How can a small helical protein settle onto a surface where acidic, basic and aromatic side chains lie side by side? Covering a charge costs it some of its water, so a binder must offer suitable partners while also fitting the nonpolar patches. That is the problem posed by this site on [ribosomal protein bS18]-alanine N-acetyltransferase from Betaproteobacteria.

The target sequence: MQADDVAYVAALEAQIHAAPWTVANFRDALAAGYSARVGEREERIVAYGVLMPAPGEAQLLNLSVVPDARRAGLGRELLEQFLVDAQRLNAEQVFLEVRVSNLPAIALYECAGFERIARRVAYYPVTLLEESREDALVMRRRISVHWI

The starting minibinder, 81 residues long: MRKLNPSQERILKKLLKARKLFKKQNFKNKEEVFNHLMNVFDGKKVLQGYLRYLYRKYKDSDLEPQEFAEFIIKEMYEFYI

The predicted pose of the binder on its target:
């Protein structure tokens, strides 16, 4: 993901998610030097994500595929690239959070070796608008840091 | 003295307000401190990520909830400011 991609990626993000990342969120990730990737088909960005490194671990903060490009293996390909990034950064584990209702994403992560380790209860602000918040699953995959 | 940009000023104000609250209230455990700070930084994806990392690293430490809160606030300040 290049700085010039951010406006386009943020526009896709706003169409896909109810609580989208902003332009500022993507810019902050790039400025921090995080692993940020795009997937292209026919010279069009159709997938993107962000991996945050930390000492001994990494977090997959975002992994998204546009609706019309889903079920073509792009999510799995991009996830595999982030797992390689995590290994190159000497992460021992990768963590992510996913909505409990996002069964396709949960299945993708489990097929890639992620385990369910916790459930984060949604936190509701006191407002005049009733918006139900959904619980998140916390998932983890261990990464081998030793070459066999 | 280094001047803060508007984003840094907003985050500093949030940290100072959270620190004041933690000195005046008893939180039952580290999870309550973590959940409060996650709400304070709602929409701040990079800061929430760092907070998750700190919680994973220190949730099983010998720190009491108030000591944990003070430590996390200091680490968040040093990370962002």
């Amino acid at each position: 993901m290049q700085a010039d991609d951010v406006a386009y990626v943020a526009a896709l993000e706003a169409q896909i998610h109810a609580a989208p990342w902003t332009v500022a969120n993507f810019r902050d990730a790039l400025a921090a030097g995080y692993s940020a990737r795009v997937g292209e088909r026919e010279e069009r960005i159709v997938a993107y994500g962000v991996l945050m490194p930390a000492p001994g671990e990494a977090q997959l903060l975002n992994l998204s595929v546009v609706p019309d490009a889903r079920r073509a293996g792009l999510g799995r390909e991009l996830l595999e690239q982030f797992l390689v990034d995590a290994q190159r950064l000497n992460a021992e584990q990768v963590f992510l959070e996913v909505r409990v209702s996002n069964l396709p994403a949960i299945a993708l992560y489990e097929c890639a070796g992620f385990e369910r380790i916790a459930r984060r209860v949604a936190y509701y602000p006191v407002t005049l608008l009733e918006e139900s918040r959904e619980d998140a699953l916390v998932m983890r995959r261990r990464i081998s840091v030793h070459w066999i | 003295m280094r001047k803060l940009n508007p984003s840094q000023e907003r985050i500093l104000k949030k940290l100072l307000k959270a620190r004041k609250l933690f000195k005046k209230q008893n939180f039952k455990n580290k999870e309550e401190v973590f959940n409060h700070l996650m709400n304070v930084f709602d929409g701040k994806k990079v800061l929430q990520g760092y907070l998750r990392y700190l919680y994973r690293k220190y949730k099983d430490s010998d720190l009491e909830p108030q000591e944990f809160a003070e430590f996390i606030i200091k680490e968040m300040y040093e990370f962002y400011i």

Every structure and change in binding here is predicted, not measured. Each candidate makes one replacement in the baseline, the best binder so far.

## Arg56 to Asn

Q: What happens if we change Arg56 to Asn, in the binder's third helix?

A: This is predicted to diminish binding greatly. Arginine forms a salt bridge with target Glu57 and lies against target Gln59 and Phe95. The shorter, neutral asparagine trades all that for a hydrogen bond to target Arg120. Binder Asp42 also loses its salt bridge to target Arg133, and new contacts with target Asp28 and Tyr34 apparently cannot compensate.

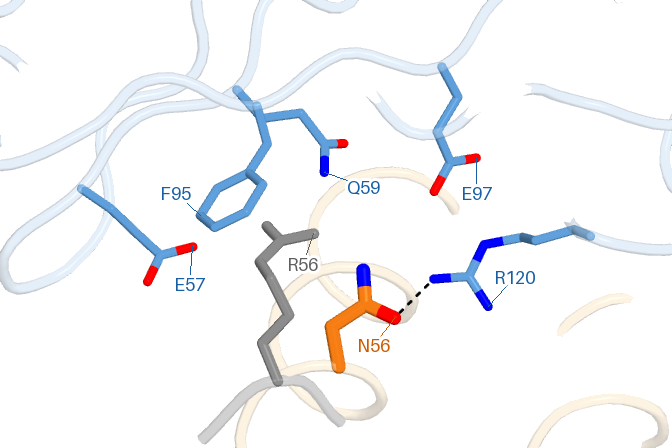
Arg56 to Asn, with the old side chain gray, the new one orange, and target residues including Glu57, Phe95 and Arg120 blue. Here and below, any dashes link polar atoms that lie close in one sampled model; some don't hold up in repeat predictions, and the text doesn't count them.

## Asn29 to Thr

Q: What about Asn29 to Thr, in a binder loop?

A: Predicted binding stays about the same. Neither small polar residue keeps in contact with the target, and the baseline stands.

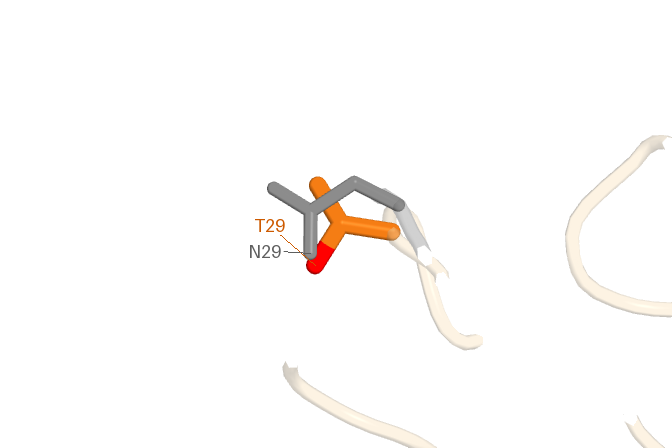
Asn29 to Thr, with no target residue near enough to draw.

## Lys45 to Gly

Q: Lys45 to Gly removes a side chain from the third helix. What follows?

A: Binding is predicted to diminish, so lysine stays. It rests against target Trp21 and Asn25, which glycine only grazes. The binder gains contacts with target Ala24 and Asp28 but loses those with Arg133 and Gln59. Lysine's hydrocarbon stem probably supplies useful packing, and glycine may also loosen the helix.

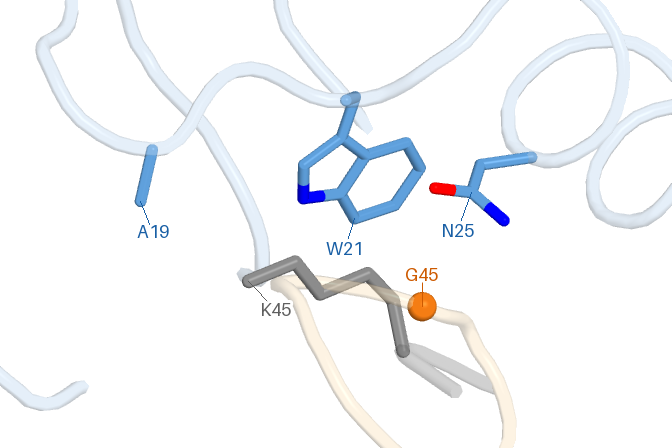
Lys45 to Gly, beside target Ala19, Trp21 and Asn25.

## Arg56 to Gln

Q: Glutamine is one carbon longer than asparagine. How does Arg56 to Gln fare?

A: The replacement is predicted to diminish binding sharply. The binder can no longer be placed reliably on the target, so its new contacts are unknown. A neutral amide cannot reproduce the salt bridge to target Glu57, which may be part of the reason.

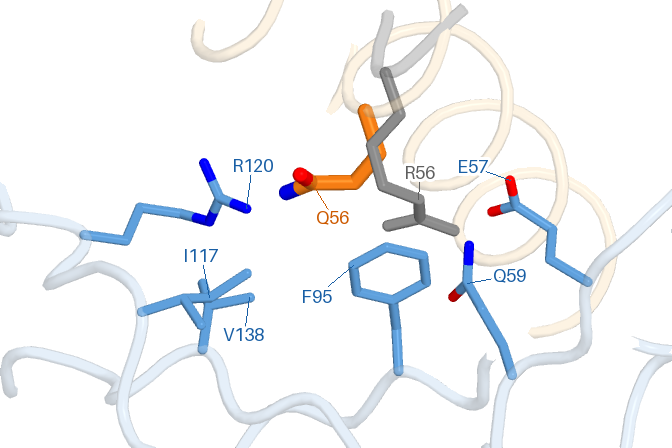
Arg56 to Gln, with target residues including Glu57, Gln59 and Phe95.

## Arg56 to Glu

Q: And if we reverse the charge, with Arg56 to Glu?

A: Predicted binding falls steeply, and no trustworthy arrangement of the complex emerges. Plausibly, an acid is repelled by target Glu57, the residue that attracts arginine.

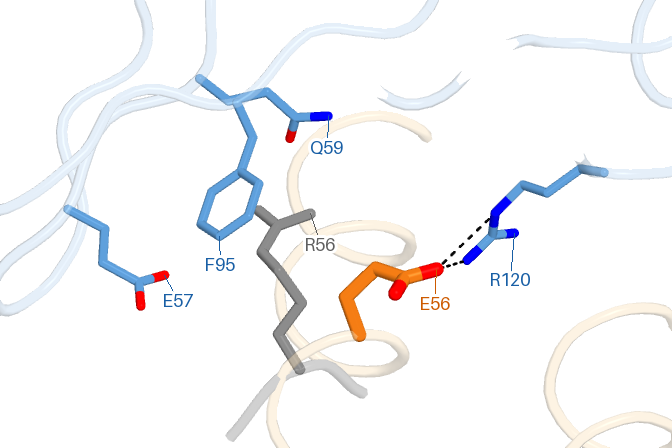
Arg56 to Glu, with target Glu57, Gln59, Phe95 and Arg120.

## Phe22 to Ser

Q: Phe22 to Ser swaps an aromatic ring for a hydroxyl in the first helix. What would you expect?

A: It is predicted to boost binding, and becomes the baseline. Neither residue steadily touches the target, so the effect seems indirect. Earlier in that helix, Ser7 gains a hydrogen bond and packing with target Asp28, and Arg10 forms a salt bridge to the same acid. Binder Arg56 meanwhile loses its packing against target Gln59. The first helix may be sitting differently.

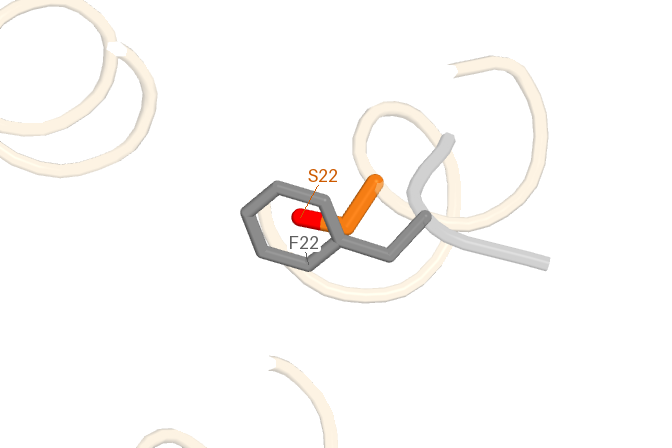
Phe22 to Ser, with the old binder overlaid on the new pose and no target residue close enough to show.

## Arg56 to Ile

Q: How does a branched hydrocarbon do, with Arg56 to Ile?

A: It is predicted to diminish binding severely, leaving the binder's placement uncertain. The baseline's arginine pairs with target Glu57 and lies against Phe95, though close to the target's positive Arg120. Isoleucine removes that like-charge approach, but presumably gives up much more.

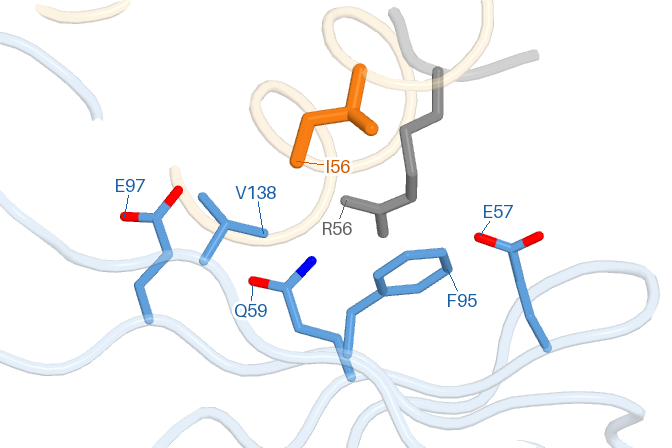
Arg56 to Ile, with target residues including Glu57, Phe95 and Val138.

## Arg56 to Asp

Q: What does a short acid do here, with Arg56 to Asp?

A: A large loss of binding is predicted. Aspartate does form a salt bridge with target Arg120, but arginine's contacts with target Glu57 and Phe95 disappear, as does the backbone hydrogen bond from binder Gly49 to target Gln59. One salt bridge, it seems, is not interchangeable with another.

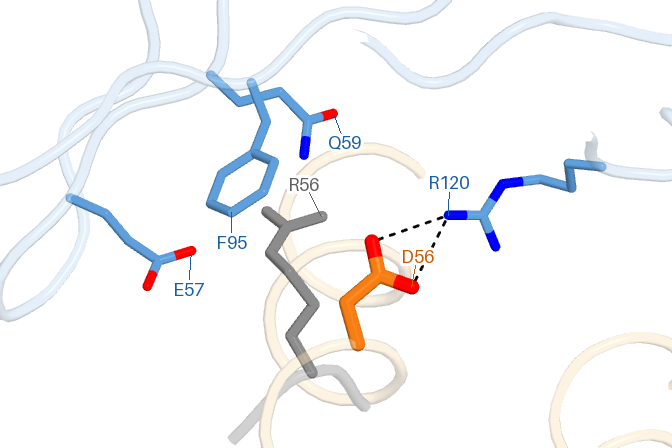
Arg56 to Asp, beside target Glu57, Gln59, Phe95 and Arg120.

## Lys45 to Met

Q: Lys45 to Met keeps a long chain but drops the charge. Does that matter?

A: Predicted binding is essentially unchanged, and lysine remains. Methionine lies against target Trp21 and Asn25 just as lysine does. Set beside the glycine result, this suggests that packing matters more here than charge.

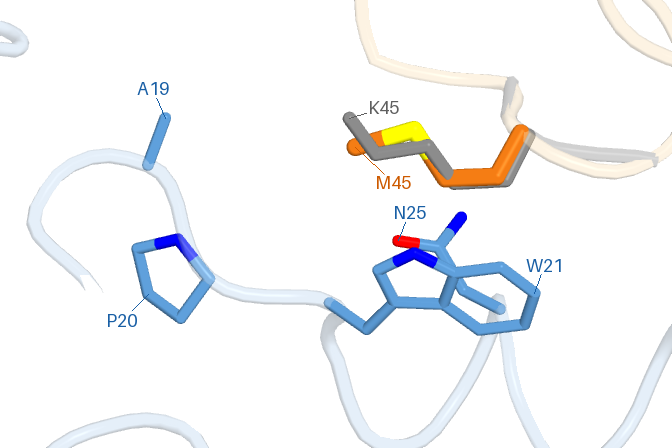
Lys45 to Met, beside target Ala19, Pro20, Trp21 and Asn25.

## Val46 to Met

Q: Next door, Val46 to Met lengthens a nonpolar side chain. What is the result?

A: This candidate is predicted to diminish binding greatly. Valine fits against target Asp28, Ala29 and Tyr34. Methionine keeps those neighbors and reaches Ala32 too, while binder Ser7 loses its packing against target Asp28. The contacts alone hardly explain so large a drop, though the longer chain may crowd this spot.

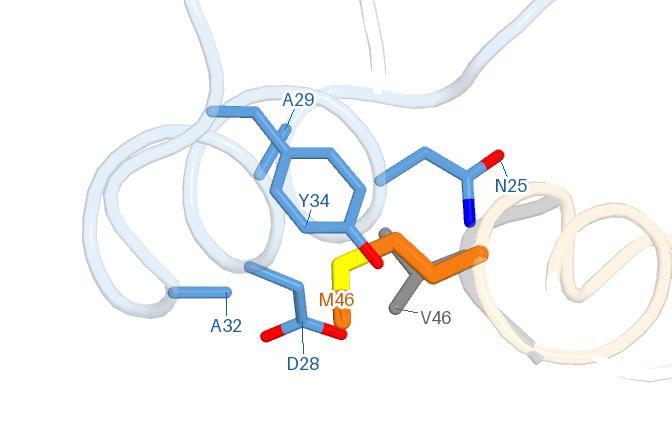
Val46 to Met, among target residues including Asp28, Ala29, Ala32 and Tyr34.

## Lys14 to Ala

Q: What comes of Lys14 to Ala, in the first helix?

A: The replacement is predicted to boost binding, and joins Ser22 in the baseline. Neither lysine nor alanine holds a target contact, but binder Arg10, a turn away, now rests against target Ala24. Alanine favors helices and may steady this stretch.

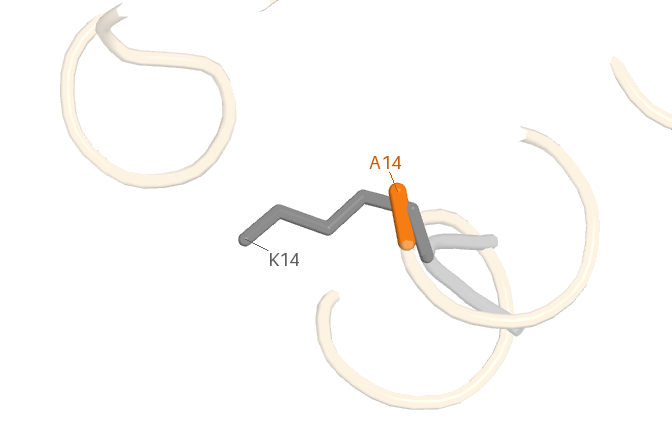
Lys14 to Ala, with no target residue within drawing range.

## Glu75 to Gln

Q: Suppose we neutralize an acid in the fourth helix, with Glu75 to Gln?

A: Computed binding holds level. Neither side chain has a lasting partner on the target, and the baseline keeps glutamate.

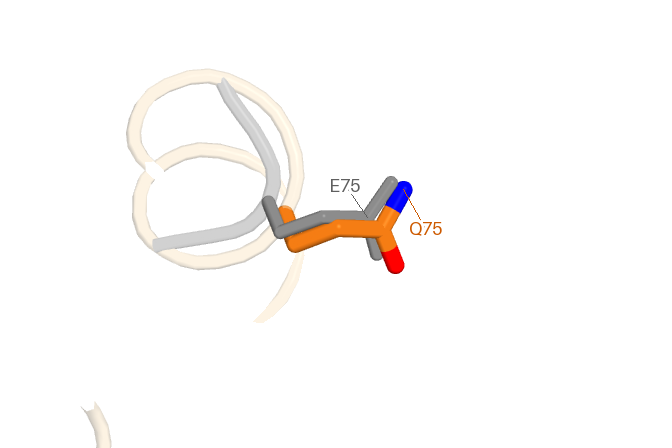
Glu75 to Gln, too far from the target for its residues to appear.

## Gly49 to Ile

Q: Gly49 to Ile adds a side chain to the third helix. Which way does it go?

A: Binding is predicted to diminish drastically. Glycine's backbone hydrogen-bonds to target Gln59, whereas the isoleucine variant has no dependable docking position. The helix probably passes too close to the target here to accommodate a bulky branch.

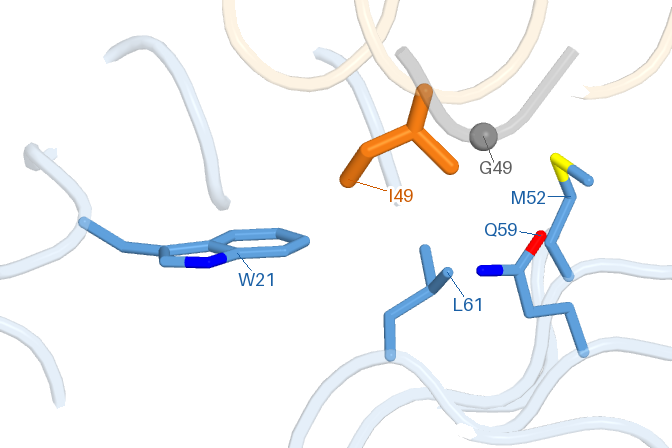
Gly49 to Ile, with target Trp21, Met52, Gln59 and Leu61.

## Phe79 to Gln

Q: Near the binder's end, Phe79 to Gln makes the fourth helix more polar. With what effect?

A: A boost in binding is predicted, and Gln79 enters the baseline. Neither residue consistently meets the target, so the contacts leave this gain unexplained.

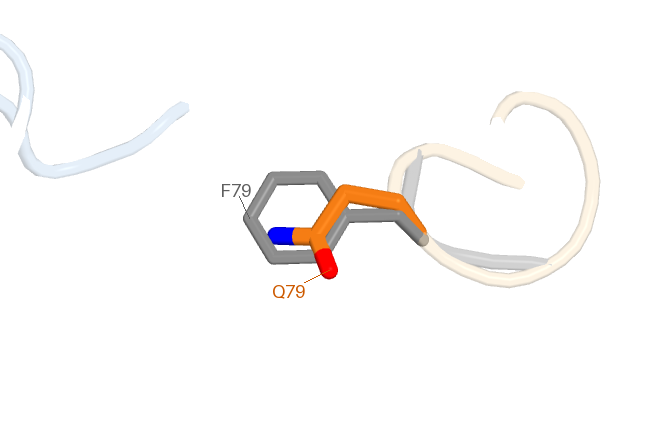
Phe79 to Gln, with no target residue near enough to show.

## Lys44 to His

Q: What about Lys44 to His, in the loop before the third helix?

A: The prediction is for much the same binding. Both residues merely brush target Asn25, so there is probably little to gain or lose. Lysine stays.

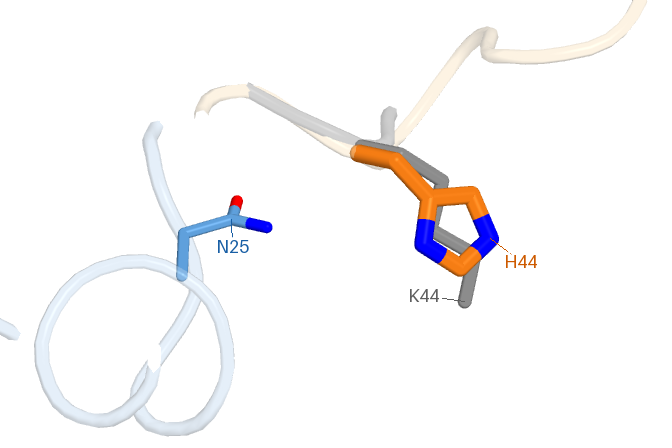
Lys44 to His, beside target Asn25.

## Met76 to Leu

Q: Met76 to Leu exchanges nonpolar residues in the fourth helix. What changes?

A: Modelled binding is about equal, and methionine is retained. Neither residue steadily engages the target. Elsewhere, binder Tyr50 and Tyr80 gain packing against target Met52 and Ala32 respectively, while binder Val46 loses touch with target Ala29. These shifts may offset one another.

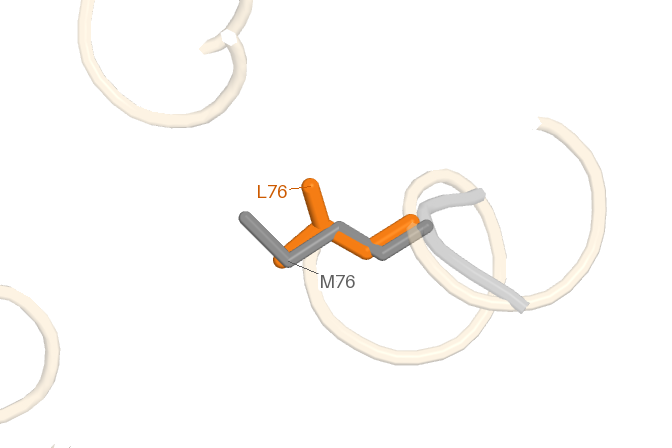
Met76 to Leu, with no target residue close enough to draw.

## Asn29 to Thr, on the current baseline

Q: With Ser22, Ala14 and Gln79 now in the binder, how does Asn29 to Thr fare?

A: Again, no appreciable change in binding is predicted. This loop position still lacks a stable target contact with either residue, so asparagine remains.

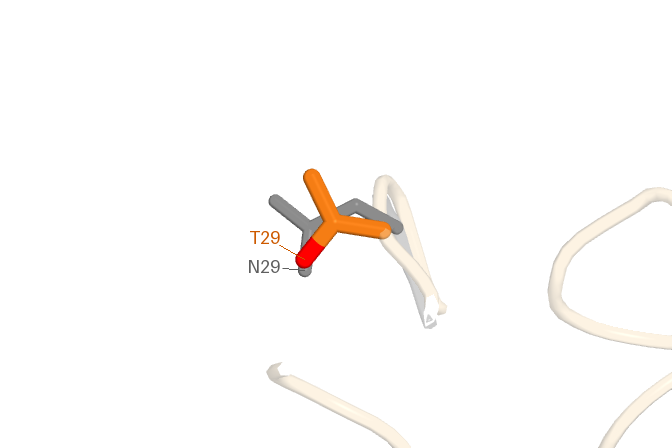
Asn29 to Thr, with no target residue in drawing range.

## Lys45 to Phe

Q: What does an aromatic ring do in the third helix, with Lys45 to Phe?

A: It leaves predicted binding about where it is, and the baseline stands. Phenylalanine takes over lysine's packing against target Trp21 and Asn25, and binder Tyr50 picks up target Met52. A ring apparently serves as well as a long chain.

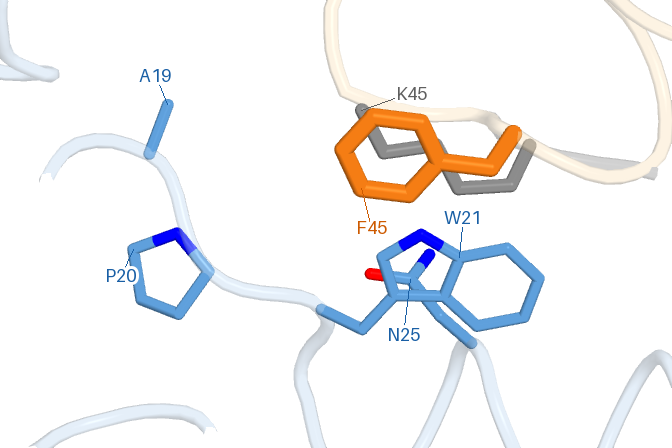
Lys45 to Phe, beside target Ala19, Pro20, Trp21 and Asn25.

## What the target wants

The best design combines Phe22 to Ser, Lys14 to Ala and Phe79 to Gln, and is predicted to bind far better than the start.

Its sequence: MRKLNPSQERILKALLKARKLSKKQNFKNKEEVFNHLMNVFDGKKVLQGYLRYLYRKYKDSDLEPQEFAEFIIKEMYEQYI

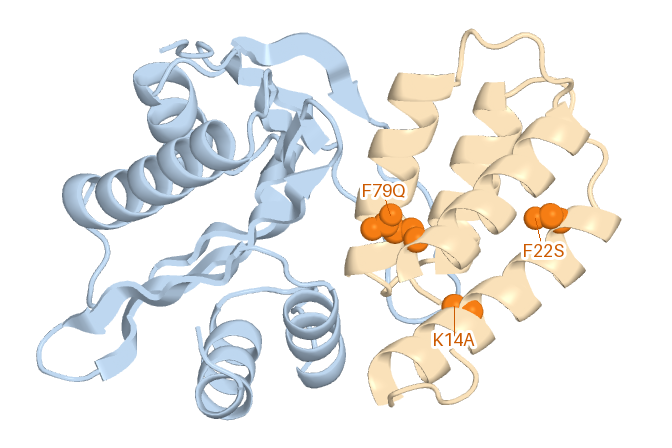
The final complex, with the target pale blue, the binder pale orange, and side chains that differ from the start as orange spheres.

In this confidently modelled interface, the binder's third helix supplies the center. There the predictions favor arginine at 56, reaching target Glu57 and Phe95; glycine at 49, close to target Gln59; and compact valine at 46, against target Asp28, Ala29 and Tyr34. Position 45 appears to need enough side chain to cover target Trp21 and Asn25, whether lysine, methionine or phenylalanine.

Other contacts are modelled but untested by replacement. Binder Arg10, Asp42 and Arg52 form salt bridges with target Asp28, Arg133 and Glu97 respectively. Binder Ser7, Gly43 and Tyr80 hydrogen-bond to target Asp28, Asn25 and Tyr34, in that order. Binder Phe34 rests on target Arg120, and binder Tyr53 on target Ala54, Pro55 and Glu57.

Away from direct contact, the predictions favor Ala14, Ser22 and Gln79 in the binder. They argue against putting an amide, an acid or isoleucine at 56, adding bulk at 49, lengthening 46 to methionine, or stripping the side chain from 45.